# Designing a minibinder for an archaeal PIN domain

A tyrosine in a loop marks this site on an archaeal PIN domain-containing protein, with greasy and acidic side chains nearby. An 82-residue minibinder meets it with two helices. Nothing here comes from a binding experiment: every structure and effect is a prediction.

Target: MDKAIIVDTDIASAFAKIERLNLLLCLFSNHSIYITPRIFEELSVSLDYGYTFPLDVFESFDIVYPSEGENKLYKEMLVGNKSLGKGELEAISICKNRGYMFSSMDFVALQFAVSMNIDVLDLQSILRALWRSGIKSKDEVKMIIREIEDKDNTSIGDSHSIVE

Starting binder: MAKKFTSEQLQRLRFEVKIFKRILKKFEKILKKIEKEEKDDKDDKKDKKKKDEEELILLLLIMLKLFFSIAHYLFEVVKSNQ

Structure prediction before any mutation:
Amino acid sequence: MDKAIIVDTDIASAFAKIERLNLLLCLFSNHSIYITPRIFEELSVSLDYGYTFPLDVFESFDIVYPSEGENKLYKEMLVGNKSLGKGELEAISICKNRGYMFSSMDFVALQFAVSMNIDVLDLQSILRALWRSGIKSKDEVKMIIREIEDKDNTSIGDSHSIVE
Amino acid sequence: MAKKFTSEQLQRLRFEVKIFKRILKKFEKILKKIEKEEKDDKDDKKDKKKKDEEELILLLLIMLKLFFSIAHYLFEVVKSNQ
């Protein structure tokens, strides 16, 4: 049985903006992929500014709702943590309780999740898995990296090592 | 005996309503855009209109998904209170 995966706002938007959410569905076809209520809300704000990429996310991924205990953990972490957002802490609270994997581009969020013994998936690992699994060639992954950097106005650190 | 929603149940319902309203607002904007495209009667905008209609359908599907999520949740709440 494969663990469920909660994807953070940044992972979902990065793939949605380049119209390649299907790659996540293909790579993780044996997993359930979720977003949380607060991640849904974060994505939906972009609709007010004319962006449409969140709609593809909402179609592709179901919402997982925190239990009473998970919401309590979330509130406790929110008081004690000033560096992480509500979506990240909500996702981490669910992942901690259910043994779900957490996927994010935020290094601070990933470090916090690891410190709580949560299995994590960063962007580099996803991109590497795409060519290692045979879903995409190395050259295609290089192109995907450039698309994410362009559309997300970001730089993917150590990007040369992803295709090595 | 009268049954109250817990604060967490109310929080979820408020969240679902908030998000539904946001999606509905976008739906209305696209619908008005399509109506304007029909009045302009320009053939060179056919691809733009098709894309807008696809977006409208996607918004409707998302609204239906949210509605059924709320309905399922309310049914579970009613069942657990029995």

Each mutant carries swaps in the binder and is compared with the baseline, the best design so far.

## 1. Lys65 and Leu66

What does p.Lys65Val + p.Leu66Met do on helix 2?

Result: The pair is predicted to weaken binding greatly. Binder Lys65 forms a salt bridge with target Asp62 and hydrogen bonds to the backbone of target Phe58 and Phe61, while binder Leu66 touches target Phe40. Valine's side chain cannot make those polar links, though either swap could be responsible. The mutant has no reliable pose.

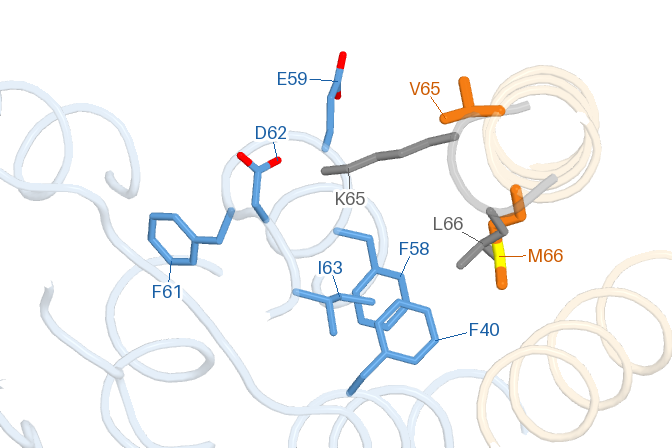
p.Lys65Val + p.Leu66Met near target Phe40, Phe58 and Asp62, with old side chains gray, new ones orange and target residues blue. Each close-up shows one of several predicted models, with close polar atoms joined by dashes; the text follows the consensus of the predictions, so the two can differ.

## 2. Ile19

How does p.Ile19Arg fare on helix 1?

Result: Predicted binding weakens. The isoleucine rests against target Phe40 and Glu41. Arginine's placement is uncertain, but a charge probably suits the phenylalanine's surface poorly, even with a glutamate nearby.

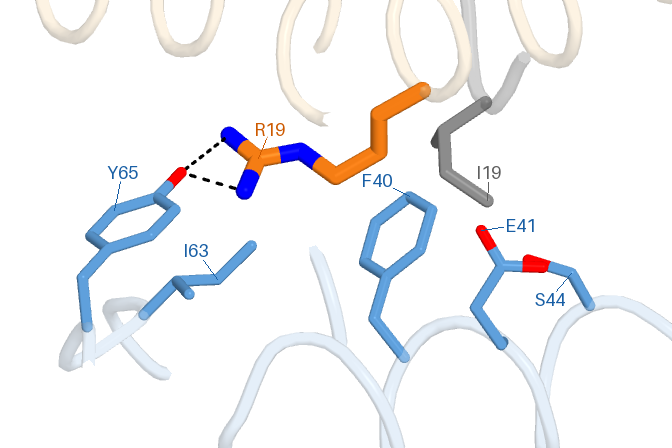
p.Ile19Arg near target Phe40, Glu41 and Tyr65.

## 3. Leu58

What follows from p.Leu58Trp on helix 2?

Result: Binding is predicted to weaken sharply. The leucine fits against target Leu55 and Glu59. Tryptophan may be too bulky here, although no dependable model of the complex confirms this.

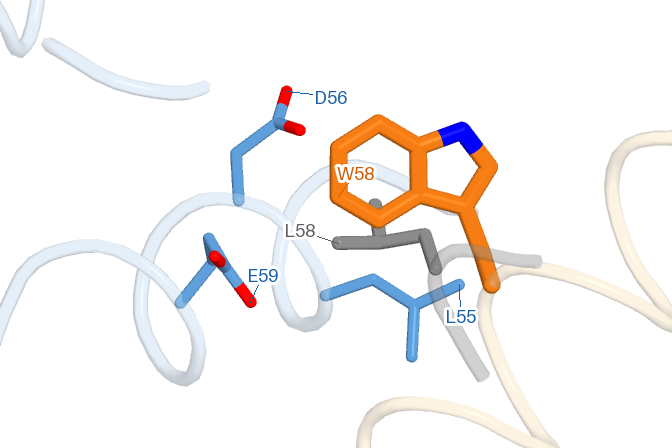
p.Leu58Trp beside target Leu55, Asp56 and Glu59.

## 4. Leu58 and Leu59

What about two aromatic rings, p.Leu58Phe + p.Leu59Tyr?

Result: This mutant is predicted to weaken binding. Both leucines touch target Leu55, and the rings yield no trustworthy pose. Crowding would fit the tryptophan result, but the two swaps cannot be separated.

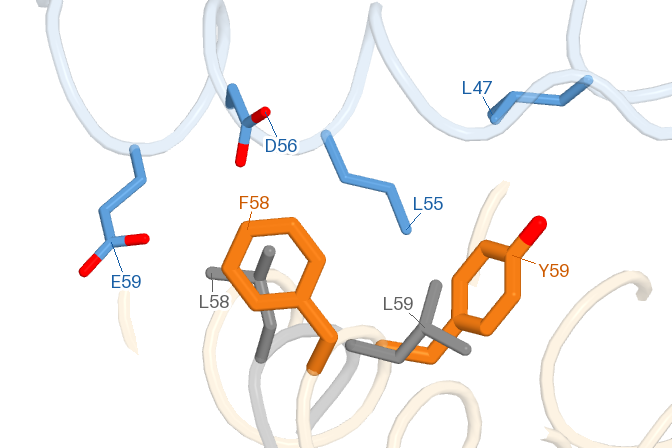
p.Leu58Phe + p.Leu59Tyr around target Leu47, Leu55 and Glu59.

## 5. Lys18 and Ile23

How does helix 1 take p.Lys18Arg + p.Ile23Arg?

Result: A large loss of binding is predicted. Binder Lys18 pairs with target Glu41, and binder Ile23 lies against target Phe58. The first swap keeps its charge, whereas the second brings charge to a greasy contact, making it the likelier cause. The new contacts cannot be modelled with confidence.

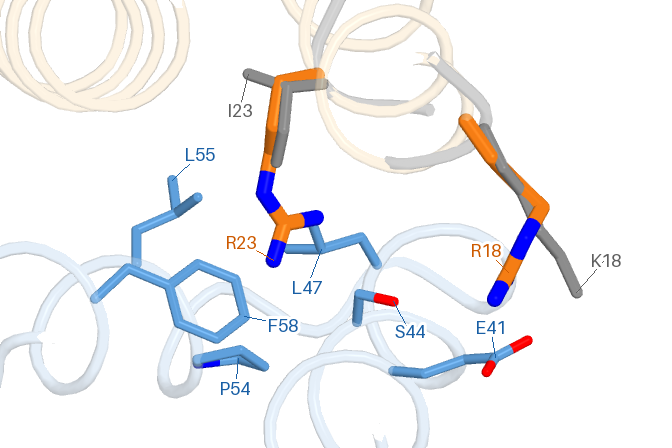
p.Lys18Arg + p.Ile23Arg, laid onto the baseline's pose, near target Glu41 and Phe58.

## 6. Lys65

What does p.Lys65Tyr do alone?

Result: It is predicted to weaken binding. The pose is uncertain, but tyrosine, like valine, lacks the charge to pair with target Asp62. Lysine's ammonium tip, which can also bond to several backbone oxygens, seems to matter.

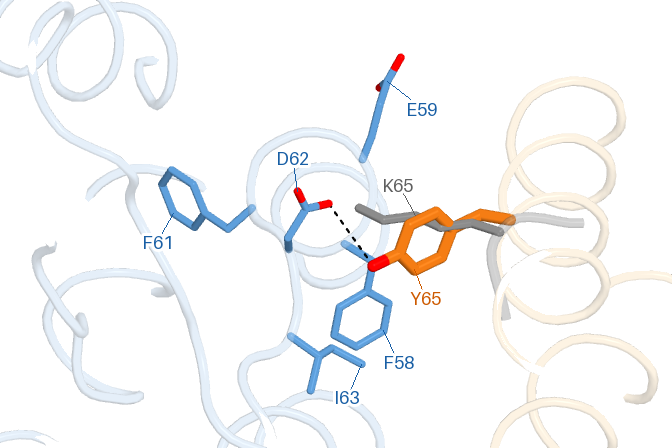
p.Lys65Tyr beside target Phe58, Phe61 and Asp62.

## 7. Glu8

What happens with p.Glu8His, early in helix 1?

Result: The swap is predicted to strengthen binding greatly, and the mutant becomes the baseline. Glutamate touches target Glu68 and hydrogen bonds to target Asn71. Histidine lacks that bond in this model and lies against target Ser67 and Glu68. Removing repulsion between two glutamates may explain the gain.

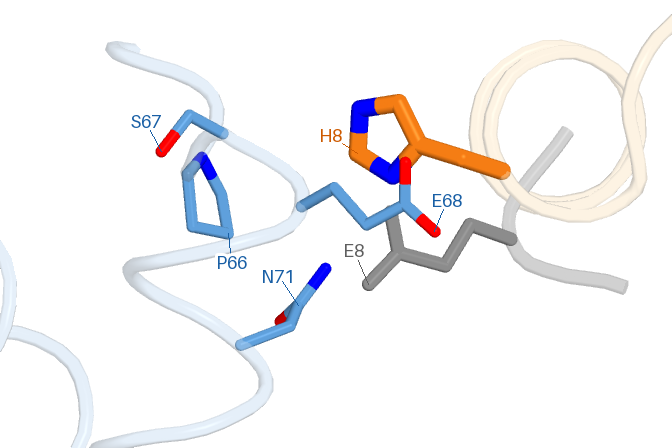
p.Glu8His near target Ser67, Glu68 and Asn71.

## 8. Phe15 and Leu59

How does p.Phe15Arg + p.Leu59Ile, one swap per helix, compare?

Result: Predicted binding is far weaker. Binder Phe15 contacts target Pro37, Glu41 and Tyr65, and binder Leu59 meets target Leu55. With no credible pose, the cause stays open: arginine may be unwelcome near target Arg38, or isoleucine's branching may spoil the fit.

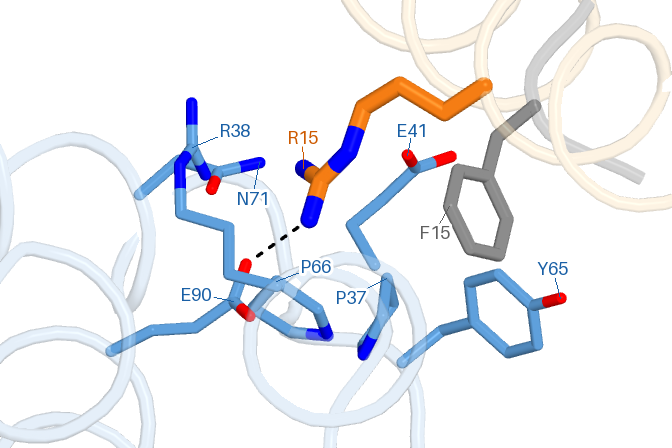
p.Phe15Arg near target Pro37, Arg38, Glu41 and Tyr65.

## 9. Ile19 and Phe75

What comes of p.Ile19Phe + p.Phe75Glu?

Result: The pair is predicted to strengthen binding, and both swaps carry forward. In the baseline, binder Ile19 touches only target Phe40. Phenylalanine also reaches target Pro37, Glu41, Ile63 and Tyr65, though binder Glu16 loses a hydrogen bond to that tyrosine. Binder position 75 has no lasting target contact before or after. The ring's broad hydrophobic fit is therefore the likelier cause, but it is never tested alone.

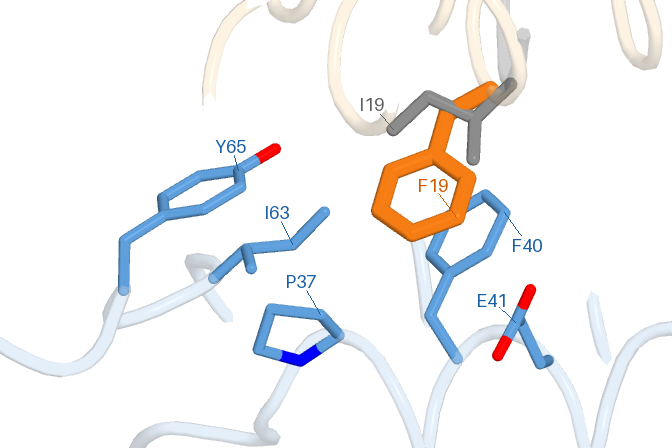
p.Ile19Phe among target Pro37, Phe40, Glu41, Ile63 and Tyr65.

## 10. Arg12 and Leu59

What do the shorter side chains of p.Arg12Asn + p.Leu59Val bring?

Result: They are predicted to weaken binding. Asparagine keeps arginine's contact with target Tyr65 and adds a hydrogen bond to the backbone of target Pro66. Valine still touches target Leu55, and binder His8 gains backbone bonds to target Pro66 and Glu68. These contacts do not explain the loss.

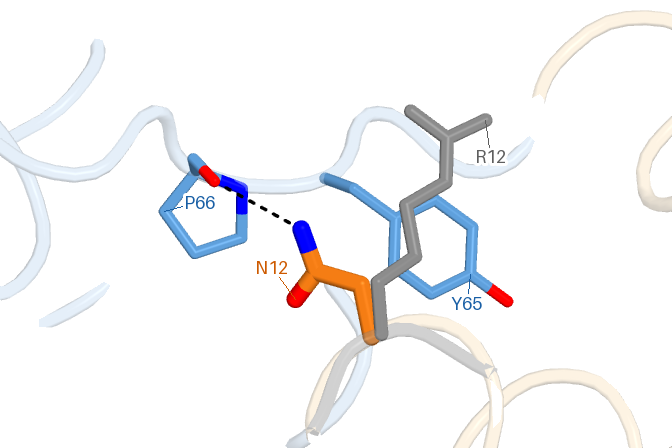
p.Arg12Asn beside target Tyr65 and Pro66.

## 11. Arg22 and Leu59

Where does p.Arg22Leu + p.Leu59Met lead?

Result: Predicted binding is essentially unchanged, so the baseline stays. Leucine keeps arginine's contact with target Ser44 but gives up the salt bridge to target Asp48. Methionine still meets target Leu55, and binder Glu55 now touches target Thr52. The bridge may be dispensable, or its loss offset.

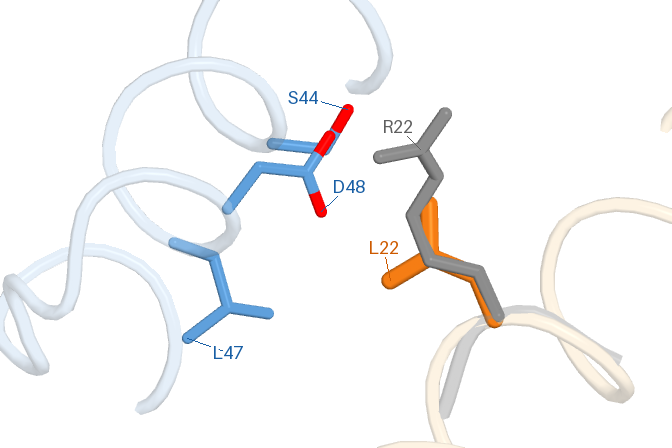
p.Arg22Leu near target Ser44, Leu47 and Asp48.

## 12. Lys26 and Leu61

What is the effect of p.Lys26Leu + p.Leu61Arg?

Result: Stronger binding is predicted, and both swaps join the baseline. On helix 1, leucine replaces lysine against target Leu47, plausibly a better hydrophobic match. On helix 2, binder Leu61 has no persistent target contact, while arginine grazes target Glu59 and may add charge attraction. Binder Arg22 also gains a hydrogen bond to the backbone of target Ser44. Neither swap can claim sole credit.

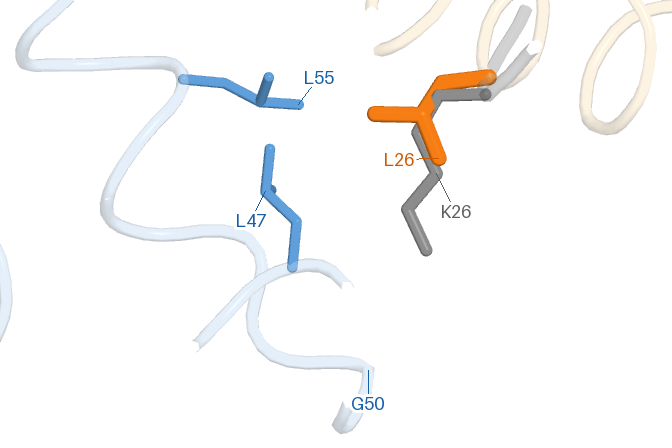
p.Lys26Leu near target Leu47, Gly50 and Leu55.

## 13. Phe15

What does p.Phe15Thr do in the middle of the site?

Result: Predicted binding holds about level, and the swap is not kept. The ring lies against target Pro37, Arg38 and Glu41, whereas threonine only brushes target Pro37 and Tyr65. The ring seems optional, perhaps because binder Phe19 now covers some of the same surface.

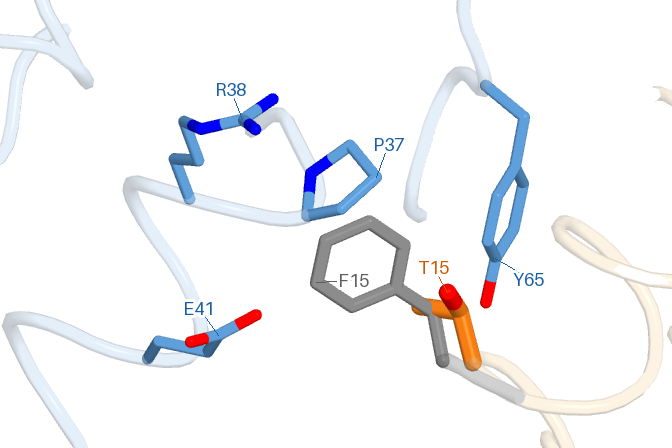
p.Phe15Thr near target Pro37, Arg38, Glu41 and Tyr65.

## 14. Ile62

How does p.Ile62Val play out on helix 2?

Result: Little change in binding is predicted, so isoleucine stays. One carbon smaller, valine loses target Leu55 but keeps target Phe58 and Glu59, which appears sufficient.

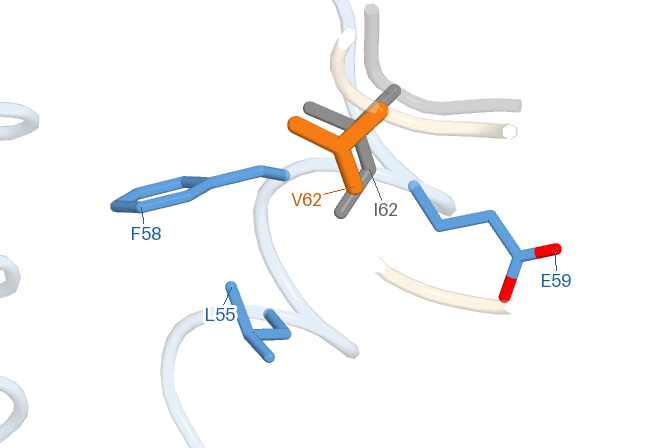
p.Ile62Val beside target Leu55, Phe58 and Glu59.

## 15. Glu16 and Lys25

What does p.Glu16Gln + p.Lys25Asp do on helix 1?

Result: The predicted effect is roughly neutral, and the baseline stands. Glutamine touches target Tyr65 as glutamate does, suggesting that this contact needs no charge. Neither residue at binder position 25 engages the target consistently.

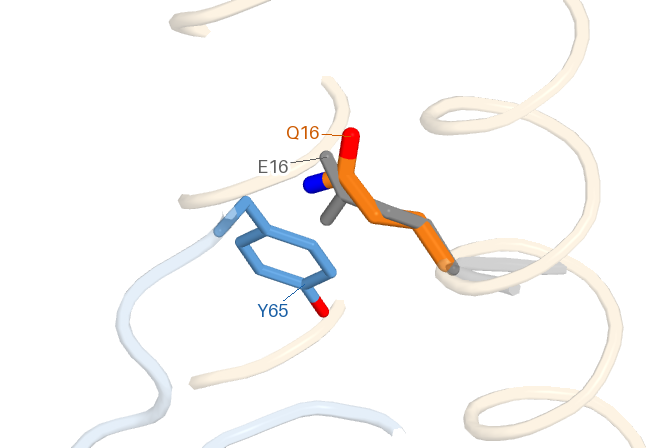
p.Glu16Gln beside target Tyr65.

## The best design

Mutant 12 is the best overall, carrying p.Glu8His + p.Ile19Phe + p.Lys26Leu + p.Leu61Arg + p.Phe75Glu. It is predicted to bind far more strongly than the start, with a confidently modelled interface in which binder His8 also hydrogen bonds to target Asn71.

Final binder: MAKKFTSHQLQRLRFEVKFFKRILKLFEKILKKIEKEEKDDKDDKKDKKKKDEEELILLLRIMLKLFFSIAHYLEEVVKSNQ

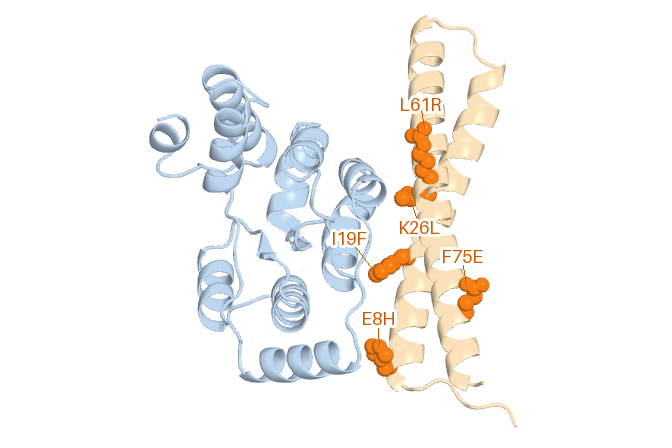
The final complex, with the target pale blue, the binder pale orange and side chains that differ from the start as orange spheres.

## What the target wants

The predictions favor a hydrophobic center: binder Phe19 between target Phe40 and Tyr65, binder Ile23 against target Phe58, and leucines at binder positions 26 and 58 against target Leu47 and Leu55, respectively. Around it, they favor binder Lys65 paired with target Asp62 and histidine at binder position 8 beside target Glu68. Of these choices, Phe19, Ile23 and Leu26 rest on paired swaps.

Binder positions 15, 16, 22 and 62 tolerate some change. The predictions argue against arginine at binder position 19, and less certainly at 15 and 23, against large rings at 58, and against giving up the lysine at 65.